# Side-chain swaps in an antibody Fv against UPF0122 protein J5718_00975

The antibody covers a largely helical surface of UPF0122 protein J5718_00975, from a Lachnospiraceae bacterium, where hydrophobic side chains lie among charged ones. All structures and outcomes described here come from computation, not experiment.

Target sequence: MSTGNADEALKEIVELTRLYDVYGALLSEHKKEIFESYVLDNYSLAEIAEQVNLSRQGVRDIVKRCSKELQEAENKLGFLKKMDNVSEMVEKTLKKTDDIEIRGELREILSLLMT

Starting Fv: VH: QVQLQESGPGLVKPSETLSLTCTVSGGSISGTNVLWGWIRQPPGKGLEWIGSINYEGSASYNPSLKSRVTISVDTSKNQFSLKMNSMTAADTAVYYCARFTFTRLSPSGRGTASHVDYWGQGTLVTVSS VL: QSALTQPPSVSGAPGQRVAISCTGSSANIGGGAGVHWYQQLPRTAPKLLIYGNTKRPSGVPDRFSGSQSGTSASLVITGLQPEDEADYFCQSLDVRKAAWVFGTGTKVTVL

Structure prediction before any mutation:
């Protein structure tokens, strides 16, 4: 995860959640549990540290490493970027047609991309 | 139970800077996985997100307002604030401070439930010459 | 693109059912961001009514329900009561721009 965008707190949370949805299976089970508790479940660093018997900084370091692993997967594979590009193209195409059957098929494609 | 209260001037002259403060009580601003932010509502109109900040000072802004908005946090006072430059009559609105929270949509972790769980009372800011 | 689309108004008699639609895109409702609803009584701050598409916070009556499908969402009020006369806003998060988006708002009138 790039820290050069430190003045974009919402962007960071949103990006990590999206990366986790695609690449979370790449994280080790221990790191995955800690990452989920922090990013998805809204537990404090102190609460997680107590649960897993680590310091607050130790938990923060694990979250940072998970973020880096997820970002590196996206840098190499680009699945998130491709999914966004295709979704945008489908939505633009939807605006160009009134054919009910074609619009239905385009919406099905969007549904597959959202899963 | 967390409570949010806006404070600041109710009247601002055109071209001047609005400065508002939100005081958090009944809880700590240093909570994790929440954002603190500002939302405004012109009289009789809809809601517009202005920006948000975490307790470490990392902020995000509505792209349409970003060039003239600054949000800051002071954890020692349990407060966060809004500055908005170059005010015009179009900026007349009720300004709310708010707490934003993130939770899973399901146990499997799919999606982000990102909503406002606490609102301030709101403070009317009128921009008038 | 910056706002979620809602009907400007809906109305119903006491006891009736009203539904409020909220239409977005793959960048927000369809991007897995969830849809949340706020009730704003006259001259008051908004209040969280539904979060995470369907969940009610403590104290919200079960006559309020939410749902989401594709890039759209719906708030349904059954057993409409006079105190339900208010403005209702949907909200989601644009996951590509990392920006909060609110609906255009719907005034519910109880006849």
């Amino acid at each position: 995860m790039s820290t050069g965008n430190a003045d974009e707190a919402l962007k960071e949370i949103v990006e990590l959640t999206r990366l986790y949805d695609v690449y979370g299976a790449l994280l080790s089970e221990h790191k995955k549990e800690i990452f989920e508790s922090y990013v998805l479940d809204n537990y404090s660093l102190a609460e997680i540290a107590e649960q897993v018997n680590l310091s607050r900084q130790g938990v923060r370091d694990i979250v940072k490493r998970c973020s880096k692993e997820l970002q590196e997967a996206e840098n190499k594979l680009g699945f998130l970027k491709k999914m966004d590009n295709v979704s945008e193209m489908v939505e633009k195409t939807l605006k160009k047609t009134d054919d009910i059957e074609i619009r239905g098929e385009l919406r099905e494609i969007l549904s597959l991309l959202m899963t | 139970q967390v409570q949010l209260q806006e404070s600041g001037p109710g009247l601002v002259k055109p071209s001047e800077t609005l400065s508002l403060t939100c005081t958090v009580s009944g809880g700590s601003i240093s909570g994790t996985n929440v954002l603190w932010g500002w939302i405004r509502q012109p009289p009789g109109k809809g809601l517009e997100w202005i920006g948000s900040i975490n307790y470490e000072g990392s902020a995000s802004y509505n792209p349409s307002l970003k060039s003239r908005v600054t949000i800051s946090v002071d954890t020692s006072k349990n407060q966060f604030s809004l500055k908005m430059n170059s005010m015009t009559a179009a900026d007349t609105a009720v300004y709310y401070c708010a707490r934003f929270t993130f939770t899973r949509l399901s146990p499997s972790g799919r999606g982000t439930a990102s909503h406002v769980d606490y609102w301030g009372q709101g403070t009317l800011v009128t921009v008038s010459s | 693109q910056s706002a979620l689309t809602q009907p400007p108004s809906v109305s119903g008699a006491p006891g009736q059912r009203v539904a409020i639609s909220c239409t977005g895109s793959s960048a927000n409702i369809g991007g897995g961001a969830g849809v949340h609803w706020y009730q704003q009584l006259p001259r008051t701050a908004p209040k969280l009514l539904i979060y995470g598409n369907t969940k009610r916070p403590s104290g919200v009556p079960d006559r309020f329900s939410g749902s989401q499908s594709g890039t759209s969402a719906s708030l349904v009020i059954t057993g409409l009561q006079p105190e339900d006369e208010a403005d209702y806003f949907c909200q989601s998060l644009d996951v590509r721009k990392a920006a909060w988006v609110f609906g255009t708002g719907t005034k519910v009138t109880v006849l």

Residues are numbered sequentially along each chain. Antibody residues are marked heavy or light, and all others belong to the target. Each step is compared with the parent, the best design so far.

## Heavy A59S + light R96Y

Heavy Ala59 makes a backbone hydrogen bond with Glu8, while light Arg96 forms a salt bridge with Asp84 but lies near the like-charged Arg18. Our calculations indicate that the pair is roughly neutral toward complex formation, and the parent stays.

Heavy Ser59 bonds to the Ala6 backbone instead. Light Tyr96 rests against Arg18 and hydrogen-bonds to Asp84, so relief from repulsion may offset the lost salt bridge.

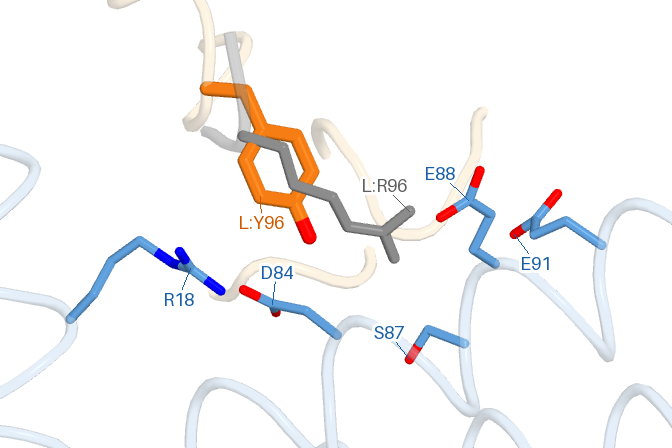
Light R96Y near Arg18 and Asp84, with the old side chain gray, the new one orange and target residues blue. Dashes in these pictures mark polar contacts in a single prediction; some don't hold up in repeat predictions, and the text doesn't count them.

## Heavy V34T + light S26M

Heavy Val34, in CDR-H1, grazes Asn42, and light Ser26, in CDR-L1, hydrogen-bonds to Glu91. With these swaps, predicted affinity rises, and the design becomes the parent.

Heavy Thr34 finds no stable partner. Light Met26 keeps the backbone bond to Glu91 and lies across Ser87, Glu91, Leu110 and Met114. Covering this partly hydrophobic patch may help, although neither swap is tested alone.

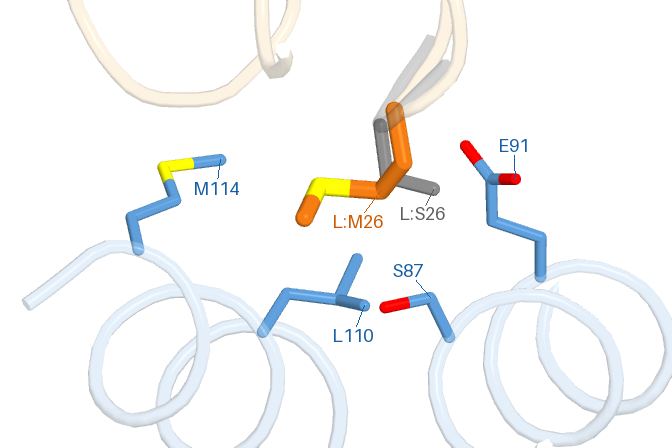
Light S26M with Ser87, Glu91, Leu110 and Met114.

## Heavy G57I + light A98F

Heavy Gly57 brushes Ala6, and light Ala98, in CDR-L3, sits against Lys11 and Val14. The double mutation compromises predicted affinity and is dropped.

Heavy Ile57 makes no lasting contact, light Phe98 meets the same partners as alanine, and the binding pose shifts. The added bulk may fit poorly at either site.

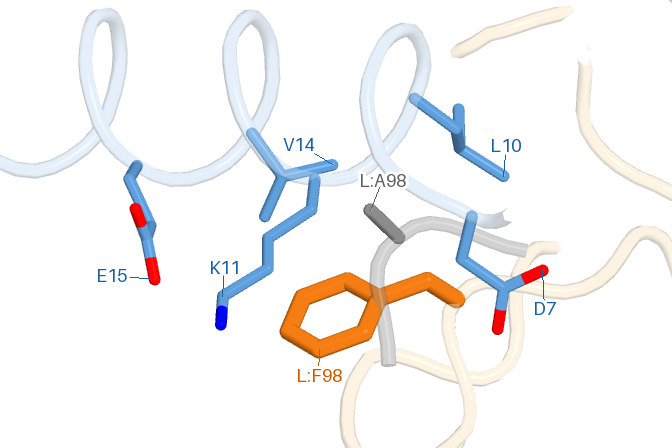
Light A98F beside Lys11 and Val14.

## Heavy T32Y + T112I

Heavy Thr32 only skims Glu47, while heavy Thr112, in CDR-H3, leans on Leu40. As far as modelled binding goes, the pair is beneficial, and both swaps are kept.

Heavy Tyr32 hydrogen-bonds to Glu12 and nestles against Ile13, Tyr38 and Val39, and heavy Ile112 contacts Thr17. Heavy Asn33 gains bonds to the Val39 and Leu40 backbone, and heavy Thr34 to Asn42. The benefit plausibly reflects more buried nonpolar surface together with this rearranged loop.

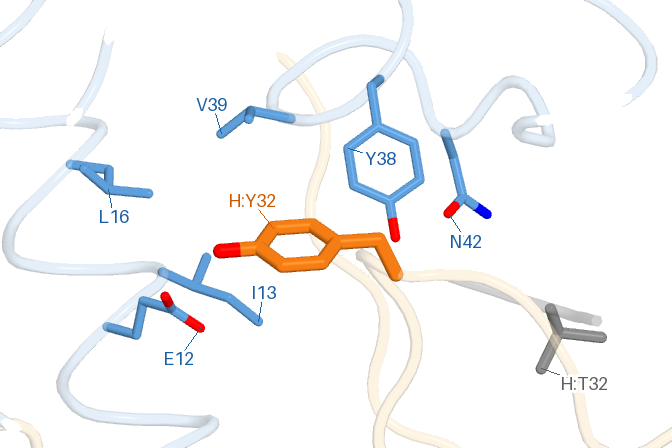
Heavy T32Y among Glu12, Ile13, Tyr38 and Val39, with the old binder laid onto the new pose.

## Heavy L35F + Y55G

Heavy Leu35 contacts Leu10 and Ile13, whereas heavy Tyr55, in CDR-H2, scarcely reaches Tyr38 and Arg60. Our calculations indicate that these swaps favor complex formation, and both pass into the parent.

Heavy Phe35 extends the packing to Ala9, probably covering this hydrophobic helix face more fully. Heavy Gly55 has no persistent contact, but neighboring heavy Glu56 trades its Arg60 salt bridge for a hydrogen bond to Tyr38. Either swap could be responsible.

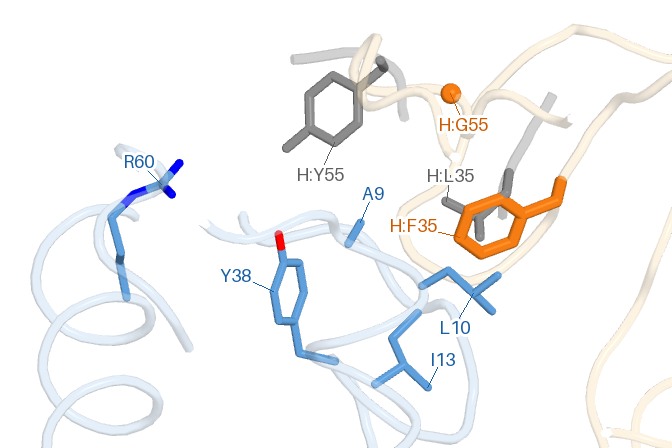
Heavy L35F + Y55G with Ala9, Leu10, Ile13, Tyr38 and Arg60.

## Heavy Y32L + S58F

Heavy Tyr32 bonds to Glu12 and rests on Ile13, Tyr38 and Val39; heavy Ser58 touches Ala9 and bonds to its backbone. When both are replaced, predicted affinity holds about steady, and the parent stands.

Heavy Leu32 retains Tyr38 and a backbone bond to Asn42, while heavy Phe58 reaches Gly4 and Ala6. New packing may compensate for the contacts lost.

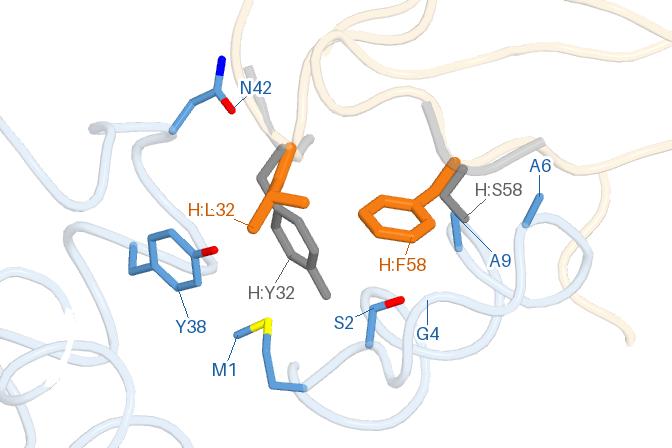
Heavy Y32L + S58F near Gly4, Ala6, Tyr38 and Asn42.

## Heavy Y32S + light V95A

Heavy Tyr32 spans Glu12, Ile13, Tyr38 and Val39, and light Val95, in CDR-L3, lies against Arg18. This mutation severely compromises predicted affinity and is discarded.

Heavy Ser32 offers only a hydrogen bond to Tyr38, heavy Asn33 loses its bonds to Val39, Leu40 and Asn42, and light Ala95 hardly reaches Arg18. Shrinking both side chains probably loosens both loops' hold.

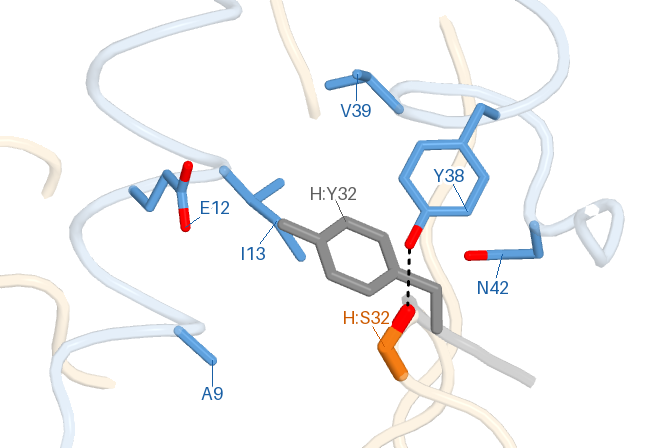
Heavy Y32S with Glu12, Ile13, Tyr38 and Val39.

## Heavy S58N + light W100F

Heavy Ser58 bonds to the Ala9 backbone, and light Trp100 covers Leu10. For modelled binding, the pair is detrimental, so the parent remains.

Heavy Asn58 loses the bond, while light Phe100 still meets Leu10. Since step 6 tolerates losing that bond, the cause may be the smaller ring or asparagine's lack of compensating packing.

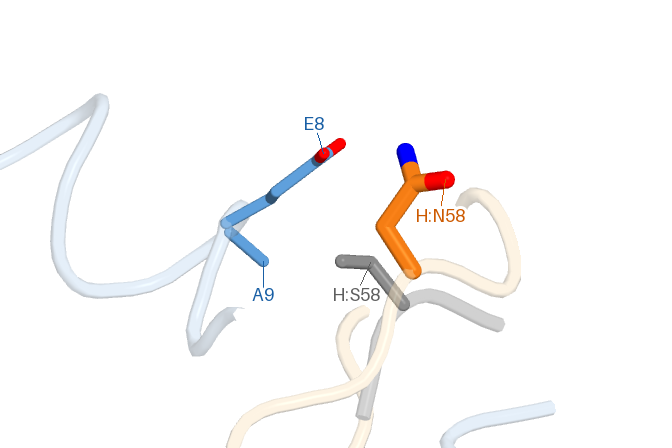
Heavy S58N beside Glu8 and Ala9.

## Heavy R104D + light M26L

Heavy Arg104, in CDR-H3, pairs with Asp21 and rests on Leu40; light Met26 stretches to Leu110 and Met114. Our calculations indicate that the swaps strongly disfavor complex formation, and neither is retained.

Heavy Asp104 loses steady contact, and light Leu26 keeps only Ser87 and Glu91. Charge reversal is the likelier cause, since it puts a carboxylate near the acidic Asp21, Glu36 and Asp41.

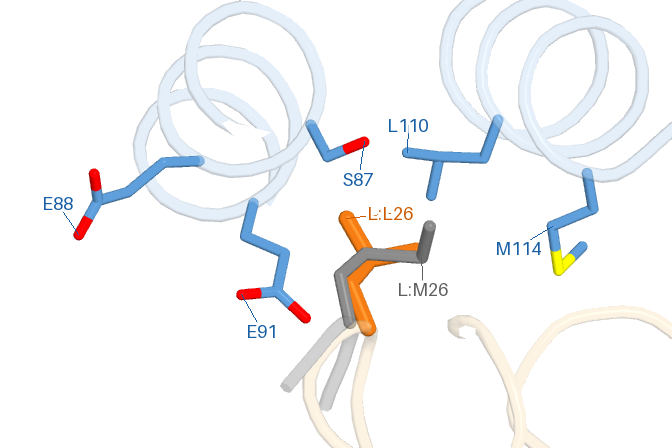
Light M26L with Ser87, Glu91, Leu110 and Met114.

## Light L93V + V95T

Light Leu93 just brushes Val14, and light Val95 contacts Arg18. With both changed, predicted affinity falls, and the parent is kept.

Light Val93 remains marginal, and light Thr95 only grazes Val14 and Arg18. Threonine resembles valine in shape, but its hydroxyl may be less suited to the aliphatic stem of arginine.

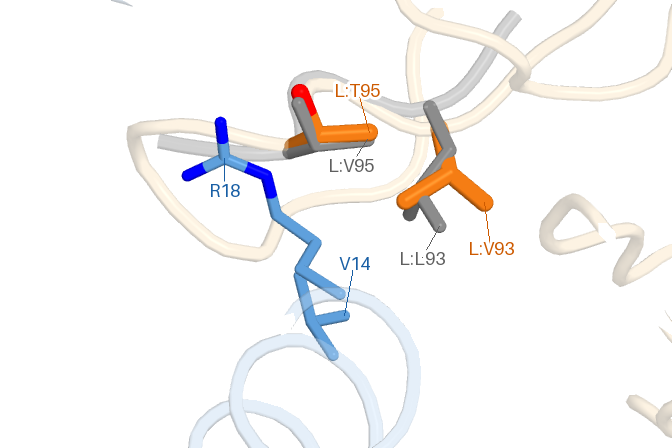
Light L93V + V95T near Val14 and Arg18.

## Heavy Y32N + light V95F

Heavy Tyr32 lies between Ile13 and Tyr38, and light Val95 against Arg18. The double mutation weakens predicted binding and is set aside.

Heavy Asn32 only skims Asn42, Tyr43 and Ser44, and heavy Asn33 loses its Val39 and Leu40 bonds. Light Phe95 contacts both Val14 and Arg18, so it either fits awkwardly or fails to offset the heavy-chain losses.

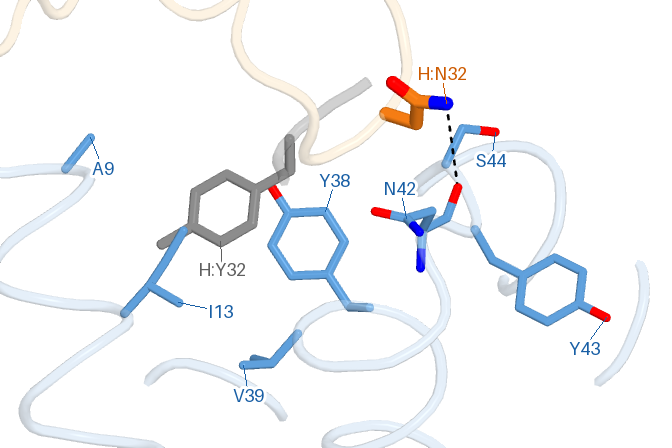
Heavy Y32N with Ile13, Tyr38, Asn42, Tyr43 and Ser44.

## Heavy F102G + light W100Q

Heavy Phe102, in CDR-H3, covers Leu10 and Ile13, and light Trp100 also meets Leu10. As far as predicted binding goes, the pair is highly detrimental and is rejected.

The complex can no longer be modelled with confidence, so new contacts cannot be assigned. Removing both rings probably strips the hydrophobic center of the interface.

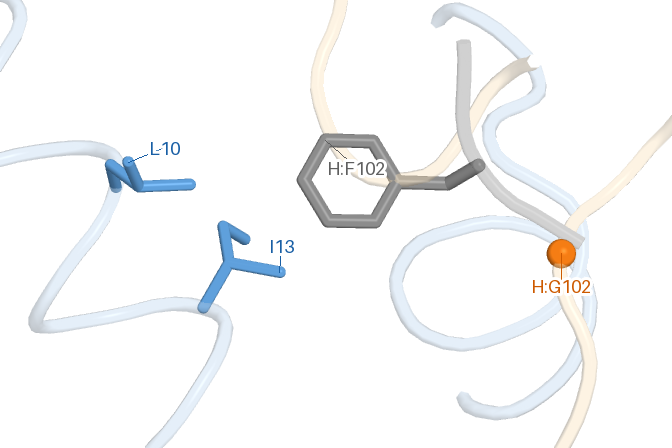
Heavy F102G at Leu10 and Ile13.

## Light G31M + V95E

Light Gly31 lies at the edge of Met114, and light Val95 rests on Arg18. Our calculations indicate that these swaps disfavor complex formation, leaving the parent in place.

Both new side chains contact Arg18, and light Glu95 forms a salt bridge with it. However, heavy Arg104 and heavy Gly111 lose their hold on Asp21, suggesting that the local gain comes at the expense of CDR-H3.

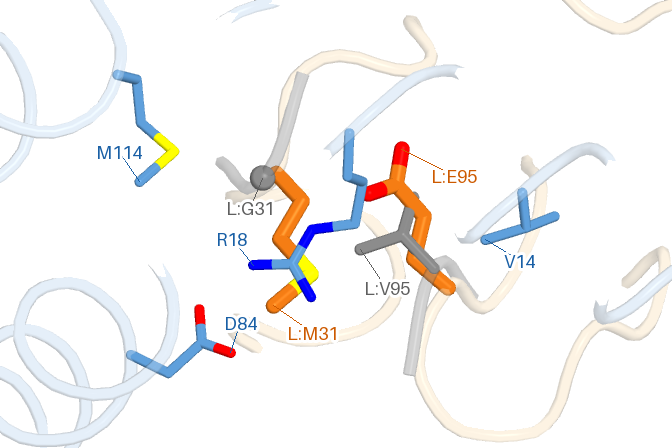
Light G31M + V95E around Val14, Arg18 and Met114.

## Heavy Y32T + light M26S

These swaps restore starting residues where heavy Tyr32 engages Glu12, Ile13, Tyr38 and Val39, and light Met26 reaches Leu110 and Met114. Predicted affinity stays about level, and the parent is unchanged.

Heavy Thr32 makes only glancing contacts, and light Ser26 hydrogen-bonds to Glu91. Heavy Asn33 gains contacts with Ile13 and Tyr38, and light Arg96 pairs with Glu88, perhaps compensating. Neither large side chain appears indispensable here.

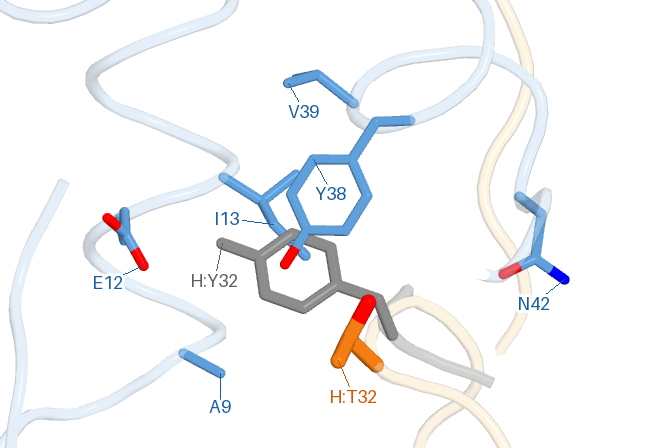
Heavy Y32T near Ala9, Ile13 and Tyr38.

## Heavy F102Y + light G30L

Heavy Phe102 sits on Leu10 and Ile13, while light Gly30 scarcely meets Met114. The mutation sharply compromises predicted affinity and is not adopted.

Heavy Tyr102 leaves Leu10 for Val14 and Thr17, hydrogen-bonding to the latter, and light Leu30 contacts Leu110 and Met114. The hydroxyl may pull the ring out of place, though replacing glycine could also strain CDR-L1.

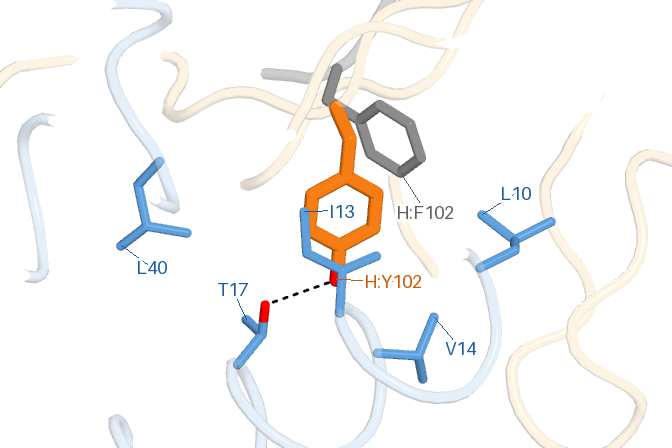
Heavy F102Y among Leu10, Ile13, Val14 and Thr17.

## The resulting design

The best design comes from step 5 and carries heavy T32Y + V34T + L35F + Y55G + T112I and light S26M. It is predicted to bind far better than the starting Fv, with a confidently modelled interface.

Final Fv: VH: QVQLQESGPGLVKPSETLSLTCTVSGGSISGYNTFWGWIRQPPGKGLEWIGSINGEGSASYNPSLKSRVTISVDTSKNQFSLKMNSMTAADTAVYYCARFTFTRLSPSGRGIASHVDYWGQGTLVTVSS VL: QSALTQPPSVSGAPGQRVAISCTGSMANIGGGAGVHWYQQLPRTAPKLLIYGNTKRPSGVPDRFSGSQSGTSASLVITGLQPEDEADYFCQSLDVRKAAWVFGTGTKVTVL

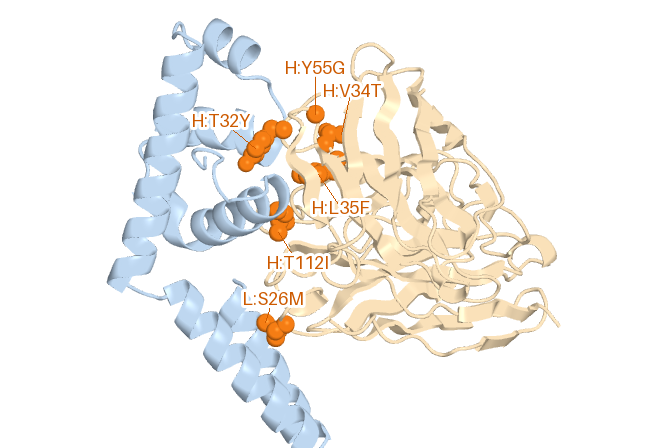
The final complex, with the target pale blue, the binder pale orange and side chains that differ from the start as orange spheres.

## What the target asks of a binder

The predictions favor hydrophobic cover over Ala9, Leu10, Ile13 and Val14, supplied by heavy Phe35, Phe102 and Ile112 and light Trp100 and Ala98. Around this center, they favor a positive charge at heavy 104 facing Asp21, a compact nonpolar valine at light 95 against Arg18, and hydrogen bonds from heavy Asn33 and Thr34 to the Val39–Asn42 stretch. Heavy Tyr32 and light Met26 add packing but appear replaceable.

Because swaps come in pairs, individual blame remains uncertain. The designs predicted to fare worse nevertheless caution against altering the rings at heavy 102 and light 100, placing an acid at heavy 104, replacing light Val95, or adding bulk at heavy 57 and light 98, 30 or 31.